The target is CopG, a protein from cyanobacteria (Cyanophyceae). The site of interest is made mostly of loops, with a few helical residues, and mixes nonpolar side chains, charged groups and exposed backbone.

Target sequence: MPPVAAIPVPAVVSAYRSPSCGCCKGWLDHLRQAGFTVKDYVTSNLASIKQRYGVPPQLQSCHTARIGGYTVEGHIPVSAIQRLLKERPQVAGIAVPGMPLGSPGMESPFKTESYTVFTFTESGRTQAFQTVEGDG

The starting design is an 87-residue minibinder: KKKFNFDRDFRRAVFVFNARRLWYVDMYGRRPGLRELKELLRDFARLFDMSDRDLRRFVRDMIREMRLSDRNAREILRELERMLANR

Predicted starting complex, target first:
Amino acid sequence: MPPVAAIPVPAVVSAYRSPSCGCCKGWLDHLRQAGFTVKDYVTSNLASIKQRYGVPPQLQSCHTARIGGYTVEGHIPVSAIQRLLKERPQVAGIAVPGMPLGSPGMESPFKTESYTVFTFTESGRTQAFQTVEGDG
Amino acid sequence: KKKFNFDRDFRRAVFVFNARRLWYVDMYGRRPGLRELKELLRDFARLFDMSDRDLRRFVRDMIREMRLSDRNAREILRELERMLANR
């Protein structure tokens, strides 16, 4: 039986952000450079979208995105998104809370912060998925 | 990492500070109070490693841009001086 070649994961990201979110655009540029097609939705209803997709309050960030059936919250590194889509764990999504300095779209030539990418489930259970070490 | 240079880096520093402040509004549905602004300022000052002079310039400019009341501006300036004394 011939091996079934993996069909490329759909490269479409639906991103939701407020009109004032400039750092989100920088994050979307990282996704475009990695080969994703980005649909950028500016909305005043971002809180409703986070609630609809079950983003735990303590993990929330300035933008919310959908890719491959997952919710991707915040300034997530492309490597973590690629891992998510490759491993396809049984979670609702992944999140980086806030806007850590040095994360994609929050670049800094100065000290950067350590941060953790968490998974979250529909029930609100969270678990560390990937840790990024900063130098400050 | 680069040393902070006020003329080159001020706009980026303002962008980062405001992104975090405005995200607070999106997350909690309200503006950060004075205590939260002080905490944000302390974290920001540590991460950007500004000289005392540059930090004073940054804080005064941010007070102006945020249009803080005279009372709140005085409280933020008092916090700045406490931070500088403890460096």

All structures and binding outcomes here are computed predictions, not measurements. Each mutant is made from the working design, the best one so far, and compared with it.

## Mutant 1: F44M

Binder Phe44 lies in helix 2 and has no assignable contacts, because the starting design cannot be placed reliably on CopG. Engineered into that design, F44M loosens predicted binding. The mutant cannot be placed either, so contacts offer no explanation.

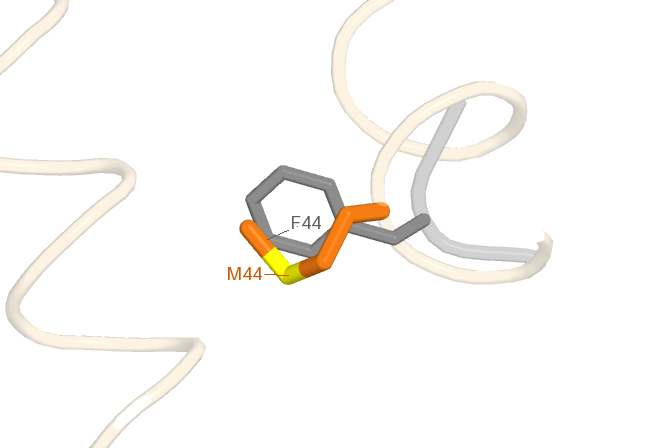
Close-up of F44M, with the old side chain gray and the new one orange; target residues, blue when shown, are too distant to appear. Each close-up shows one of several predicted models, with close polar atoms joined by dashes; the description keeps to bonds found in a majority of the models.

## Mutant 2: K3T

Binder Lys3 sits in a loop near the N-terminus, also without assignable contacts. The call for K3T is that predicted binding is about flat. Thr3 only grazes target Phe110, probably too lightly to matter, and the replacement is not kept.

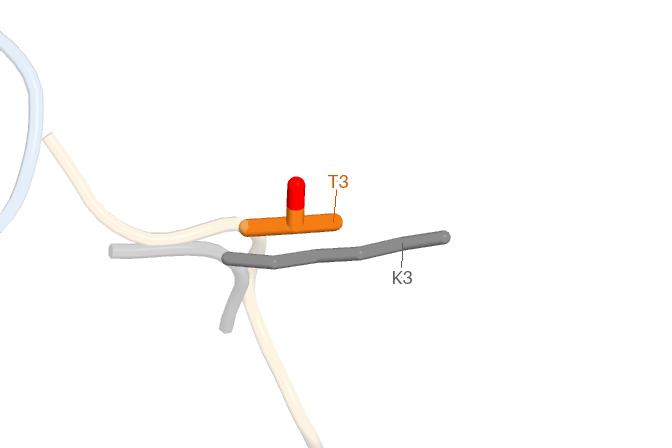
Close-up of K3T, with no target residue near enough to draw.

## Mutant 3: M27R

Binder Met27, in helix 1, likewise has no defined partner. Introducing M27R raises the binder's predicted affinity. Arg27 hydrogen-bonds to the backbone of target Pro57, a bond methionine's side chain cannot donate, and this may help fix the helix in place. This mutant becomes the working design.

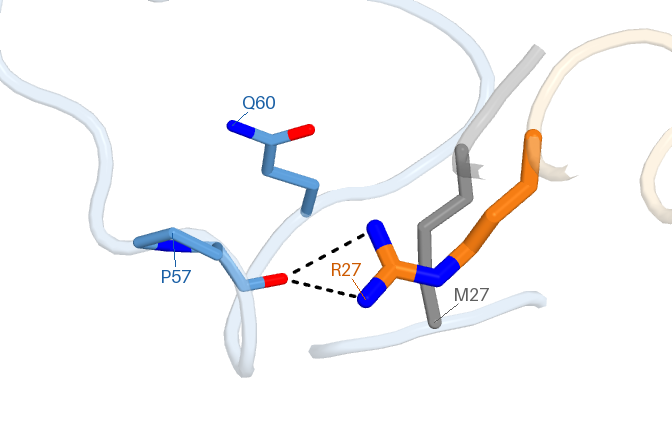
Close-up of M27R with target Pro57 and Gln60.

## Mutant 4: D9Y

Binder Asp9, in helix 1, rests against target Phe110. D9Y renders the binder far less potent at binding in the prediction. No reliable placement remains, perhaps because the bulky ring does not fit where the short aspartate meets the target loop.

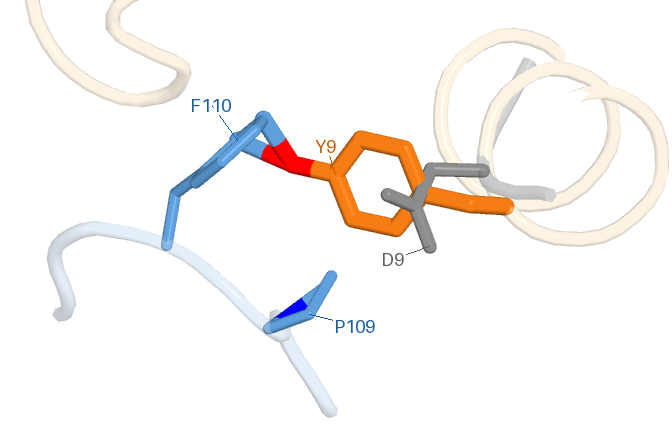
Close-up of D9Y with target Pro109 and Phe110.

## Mutant 5: W23F

Binder Trp23, in helix 1, lies across target Gln60, Ser61, Cys62 and Met99. Built into the working design, W23F roughly preserves predicted binding. Phe23 meets target Gln60, Gly98 and Met99, while binder Arg12 loses its packing and salt bridge with target Glu107, and binder Ala19 leaves target Cys23. A smaller aromatic ring seems adequate, but Trp23 stays.

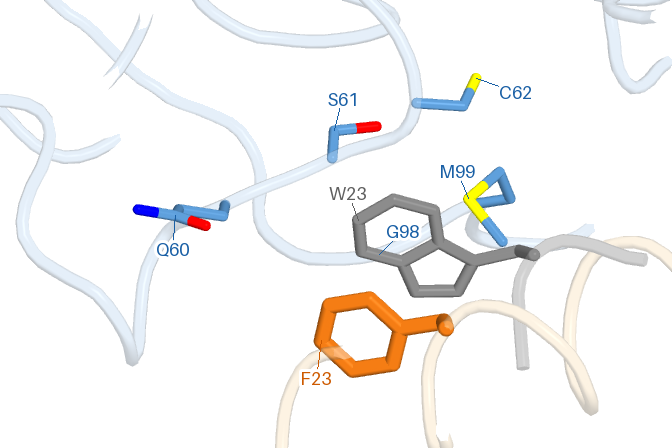
Close-up of W23F with target Gln60, Ser61, Cys62, Gly98 and Met99.

## Mutant 6: R12Y

Binder Arg12, in helix 1, holds target Glu107 through packing, a salt bridge and a hydrogen bond to its backbone. For R12Y, computed binding is down. The mutant has no dependable docking position, plausibly because tyrosine cannot supply the positive charge that pairs with the glutamate.

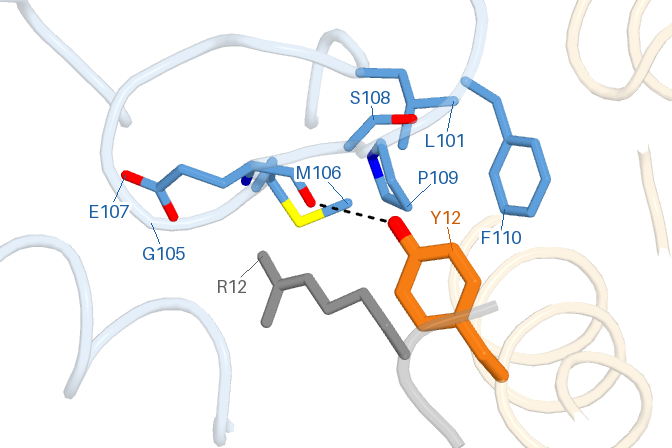
Close-up of R12Y with target residues including Gly105, Met106, Glu107 and Pro109.

## Mutant 7: L47E

Binder Leu47, in helix 2, contacts target Leu101, Lys111 and Glu113, and shares a backbone-to-backbone hydrogen bond with that lysine. Introducing L47E lowers predicted affinity. The complex becomes uncertain; a carboxylate is probably a poor neighbor for the target's nonpolar Leu101 and acidic Glu113.

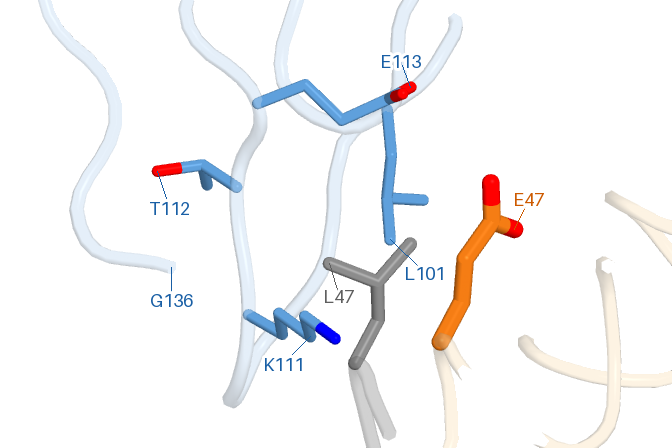
Close-up of L47E with target residues including Leu101, Lys111 and Glu113.

## Mutant 8: L22K

Binder Leu22, in helix 1, just brushes target Ser20. L22K leaves the binder's expected binding strength about the same. Lys22 makes the same glancing contact, although binder Ala19 loses its packing against target Cys23 and Met106. The position is probably peripheral enough to accept a charge. Leu22 is retained.

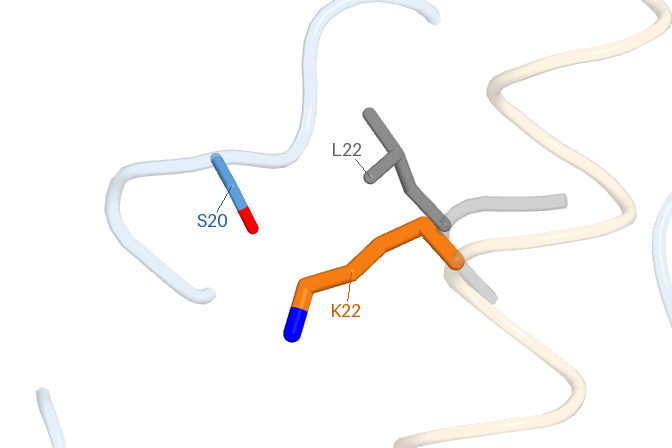
Close-up of L22K with target Ser20.

## Mutant 9: L47D

This replacement puts a shorter acid in place of binder Leu47, which touches target Leu101, Lys111 and Glu113. Engineered into the working design, L47D loosens modelled binding. As with glutamate, the binder cannot be placed with confidence, suggesting that the trouble is negative charge or lost nonpolar surface more than length.

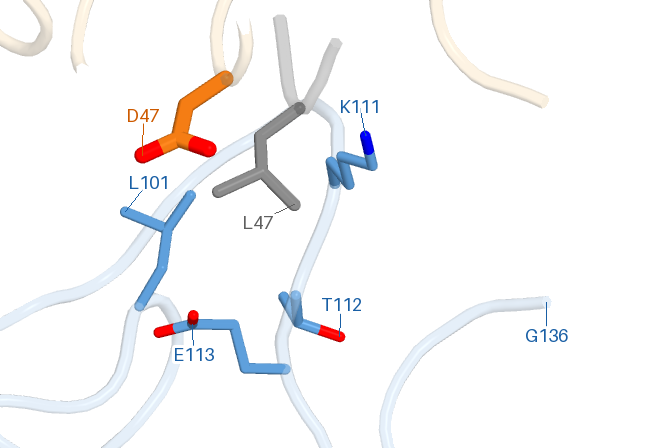
Close-up of L47D with target residues including Leu101, Lys111 and Glu113.

## Mutant 10: L47Y

Here binder Leu47, still against target Leu101, Lys111 and Glu113, gives way to an aromatic residue. The call for L47Y is that predicted binding is sharply up. Tyr47 lies against target Phe110 and Lys111, without the earlier backbone hydrogen bond.

Contacts also shift elsewhere. Binder Asp9 and Arg12 now reach target Pro109, and binder Val16 reaches target Met106. Binder Phe4 and Asp9 leave target Phe110, and binder Asp26 loses a hydrogen bond to target Ser18. The broad ring probably suits the neighboring phenyl ring and lysine chain, and the reseating of helix 1 may contribute. The working design now carries M27R and L47Y.

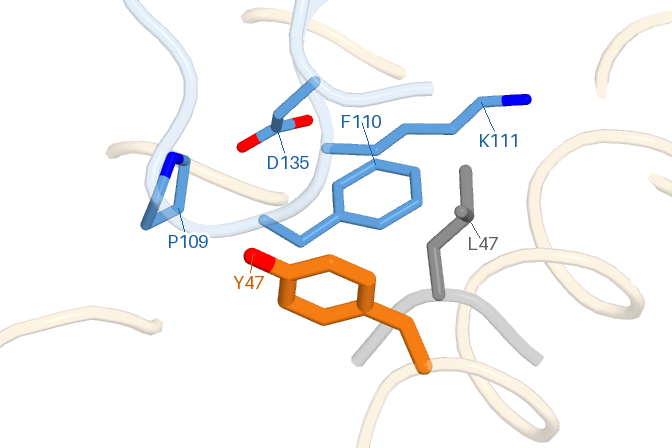
Close-up of L47Y, with the old binder laid onto the new pose, showing target Pro109, Phe110, Lys111 and Asp135.

## Mutant 11: D9Y

D9Y recurs, with binder Asp9 now resting on target Pro109. Introducing it greatly lowers predicted affinity. Placement again becomes unreliable, and the same result in both backgrounds suggests there is little room for a ring here.

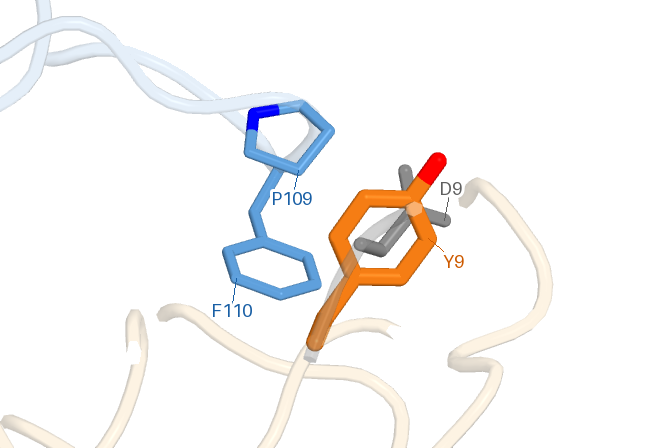
Close-up of D9Y with target Pro109 and Phe110.

## Mutant 12: R20K

Binder Arg20, in helix 1, lies against target Met99, Leu101 and Met106, hydrogen-bonds to the Met99 backbone and forms a salt bridge with target Glu113. R20K renders the binder much weaker in predicted binding. Lys20 keeps all of these except the Leu101 contact. Elsewhere, binder Asp9 and Arg12 leave target Pro109 as binder Lys2 arrives, and binder Phe17 leaves target Phe110 as binder Phe4 and Asp9 return. Charge alone appears insufficient; arginine's longer, flat-ended side chain may set how the helix sits.

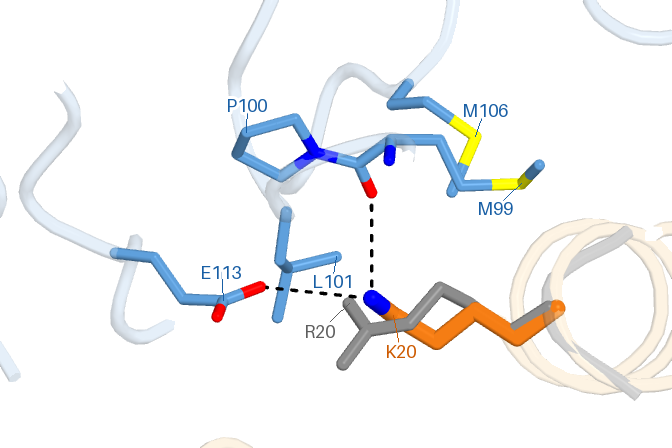
Close-up of R20K with target Met99, Pro100, Leu101, Met106 and Glu113.

## Mutant 13: R12E

Binder Arg12 now hydrogen-bonds to the backbones of target Gly105 and Glu107, touches target Glu107 and Pro109, and retains its salt bridge. Built into the working design, R12E greatly loosens predicted binding. No trustworthy complex emerges. Glutamate cannot donate those hydrogen bonds and probably repels target Glu107.

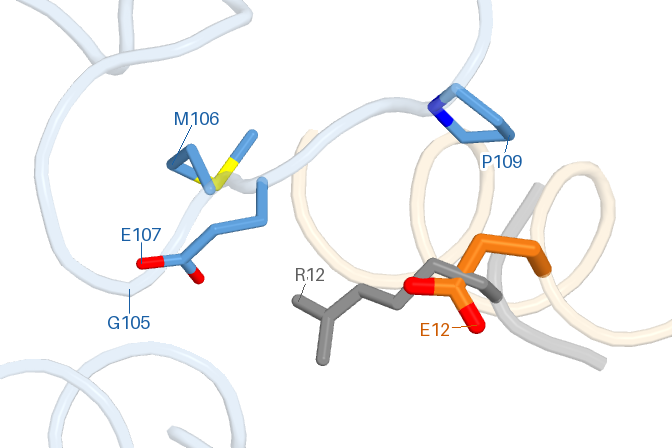
Close-up of R12E with target Gly105, Met106, Glu107 and Pro109.

## Mutant 14: L40F

Binder Leu40, in helix 2, only skims target Leu101 and Phe110. For L40F, computed binding is far down. Phe40 makes fuller contact with target Phe110, but binder Ala19 loses target Met106. The larger ring may disturb neighboring packing, though these modest changes do not explain so large a drop.

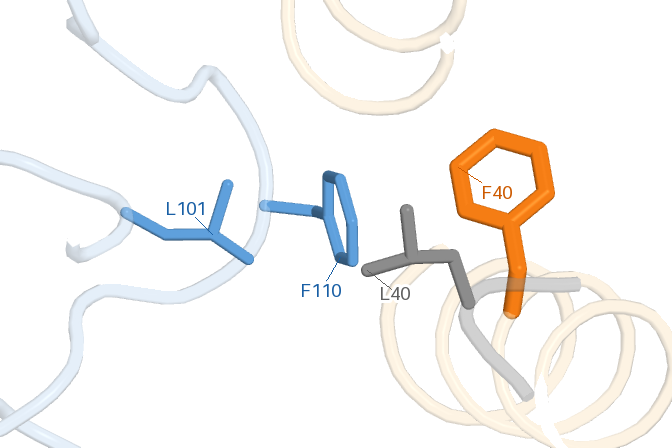
Close-up of L40F with target Leu101 and Phe110.

## Mutant 15: R27H

Binder Arg27 now hydrogen-bonds to target Gln60 as well as the target's Pro57 backbone. Introducing R27H sharply lowers expected affinity. The binder's position becomes uncertain, possibly because histidine is too short to reach that backbone.

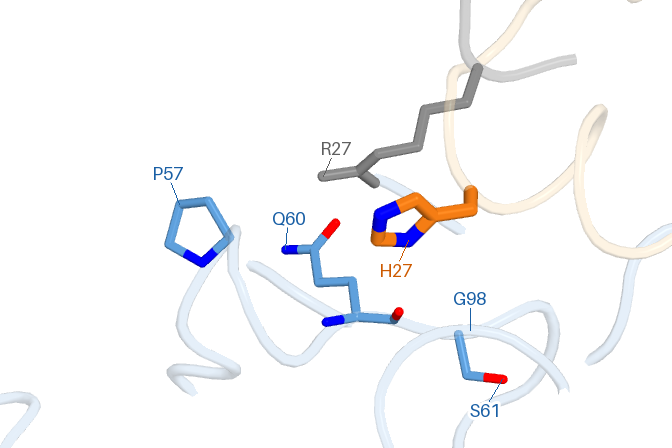
Close-up of R27H, with the mutant laid onto the earlier design's pose, showing target Pro57, Gln60, Ser61 and Gly98.

## Mutant 16: F15Y

Binder Phe15, in helix 1, sits against Gly22 and Cys23 in a target helix. F15Y is predicted to render the binder far less potent at binding. Tyr15 hydrogen-bonds to the backbones of both residues in place of that packing. Making room for the hydroxyl and stripping away its water may cost more than the new bonds repay.

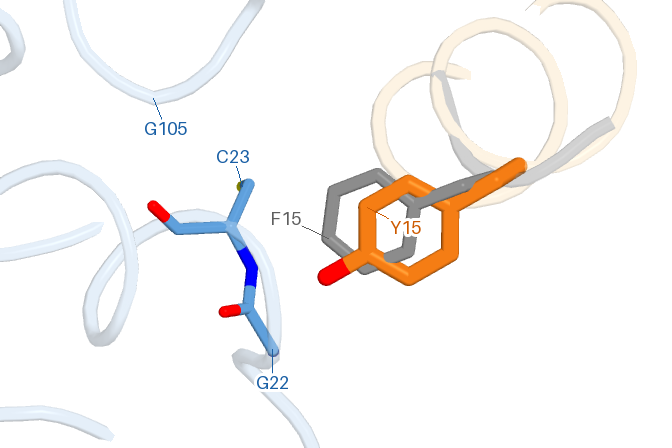
Close-up of F15Y with target Gly22, Cys23 and Gly105.

## Mutant 17: R27Y

Tyrosine replaces binder Arg27, the hydrogen-bond partner of target Pro57 and Gln60. Engineered into the working design, R27Y roughly preserves predicted binding. Tyr27 still bonds to the target's Pro57 backbone and rests against its Gln60. Taken with methionine and histidine, this suggests that a donor with enough reach matters more than charge. Arg27 stays.

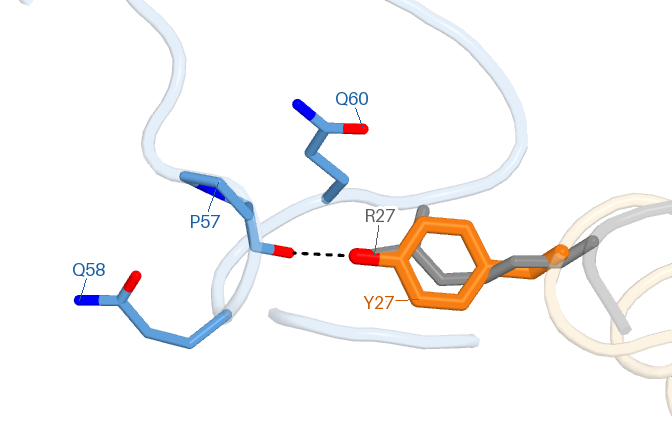
Close-up of R27Y with target Pro57, Gln58 and Gln60.

## The final design

The best design overall carries M27R and L47Y. It is predicted to bind far better than the start, with a confidently modelled interface.

Final sequence: KKKFNFDRDFRRAVFVFNARRLWYVDRYGRRPGLRELKELLRDFARYFDMSDRDLRRFVRDMIREMRLSDRNAREILRELERMLANR

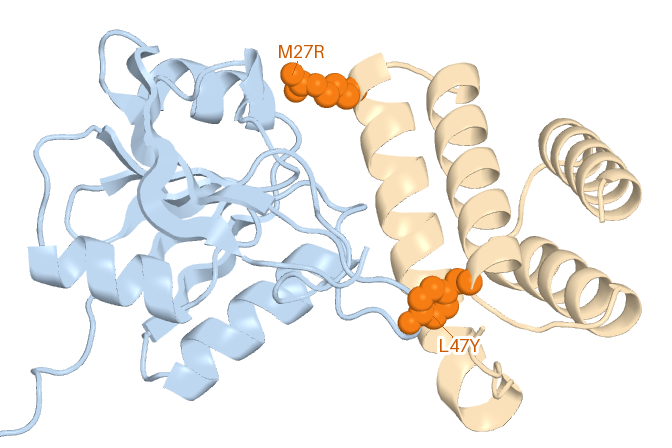
The whole final complex, with the target pale blue, the binder pale orange and the side chains changed by M27R and L47Y as orange spheres.

## What CopG wants from a binder

The predictions favor long hydrogen-bond donors along binder helix 1: arginine at 12 for target Glu107, arginine at 20 for target Met99 and Glu113, and arginine or tyrosine at 27 for the target's Pro57 backbone. Between them, binder Phe15, Val16 and Ala19 provide nonpolar cover for target Gly22, Cys23, Leu101 and Met106, and either tryptophan or phenylalanine serves at 23.

In helix 2, the predictions favor tyrosine at 47. It joins binder Phe17, Asp43, Phe44 and Phe48 around target Phe110, while binder Asp43 also pairs with target Lys111.

The binder replacements they disfavor are acids at 12 or 47, tyrosine at 9, 12 or 15, lysine at 20, histidine at 27 and phenylalanine at 40, along with methionine at 44 in the starting design. Even a conservative replacement that keeps a charge or adds a hydrogen bond can cost much of the predicted affinity.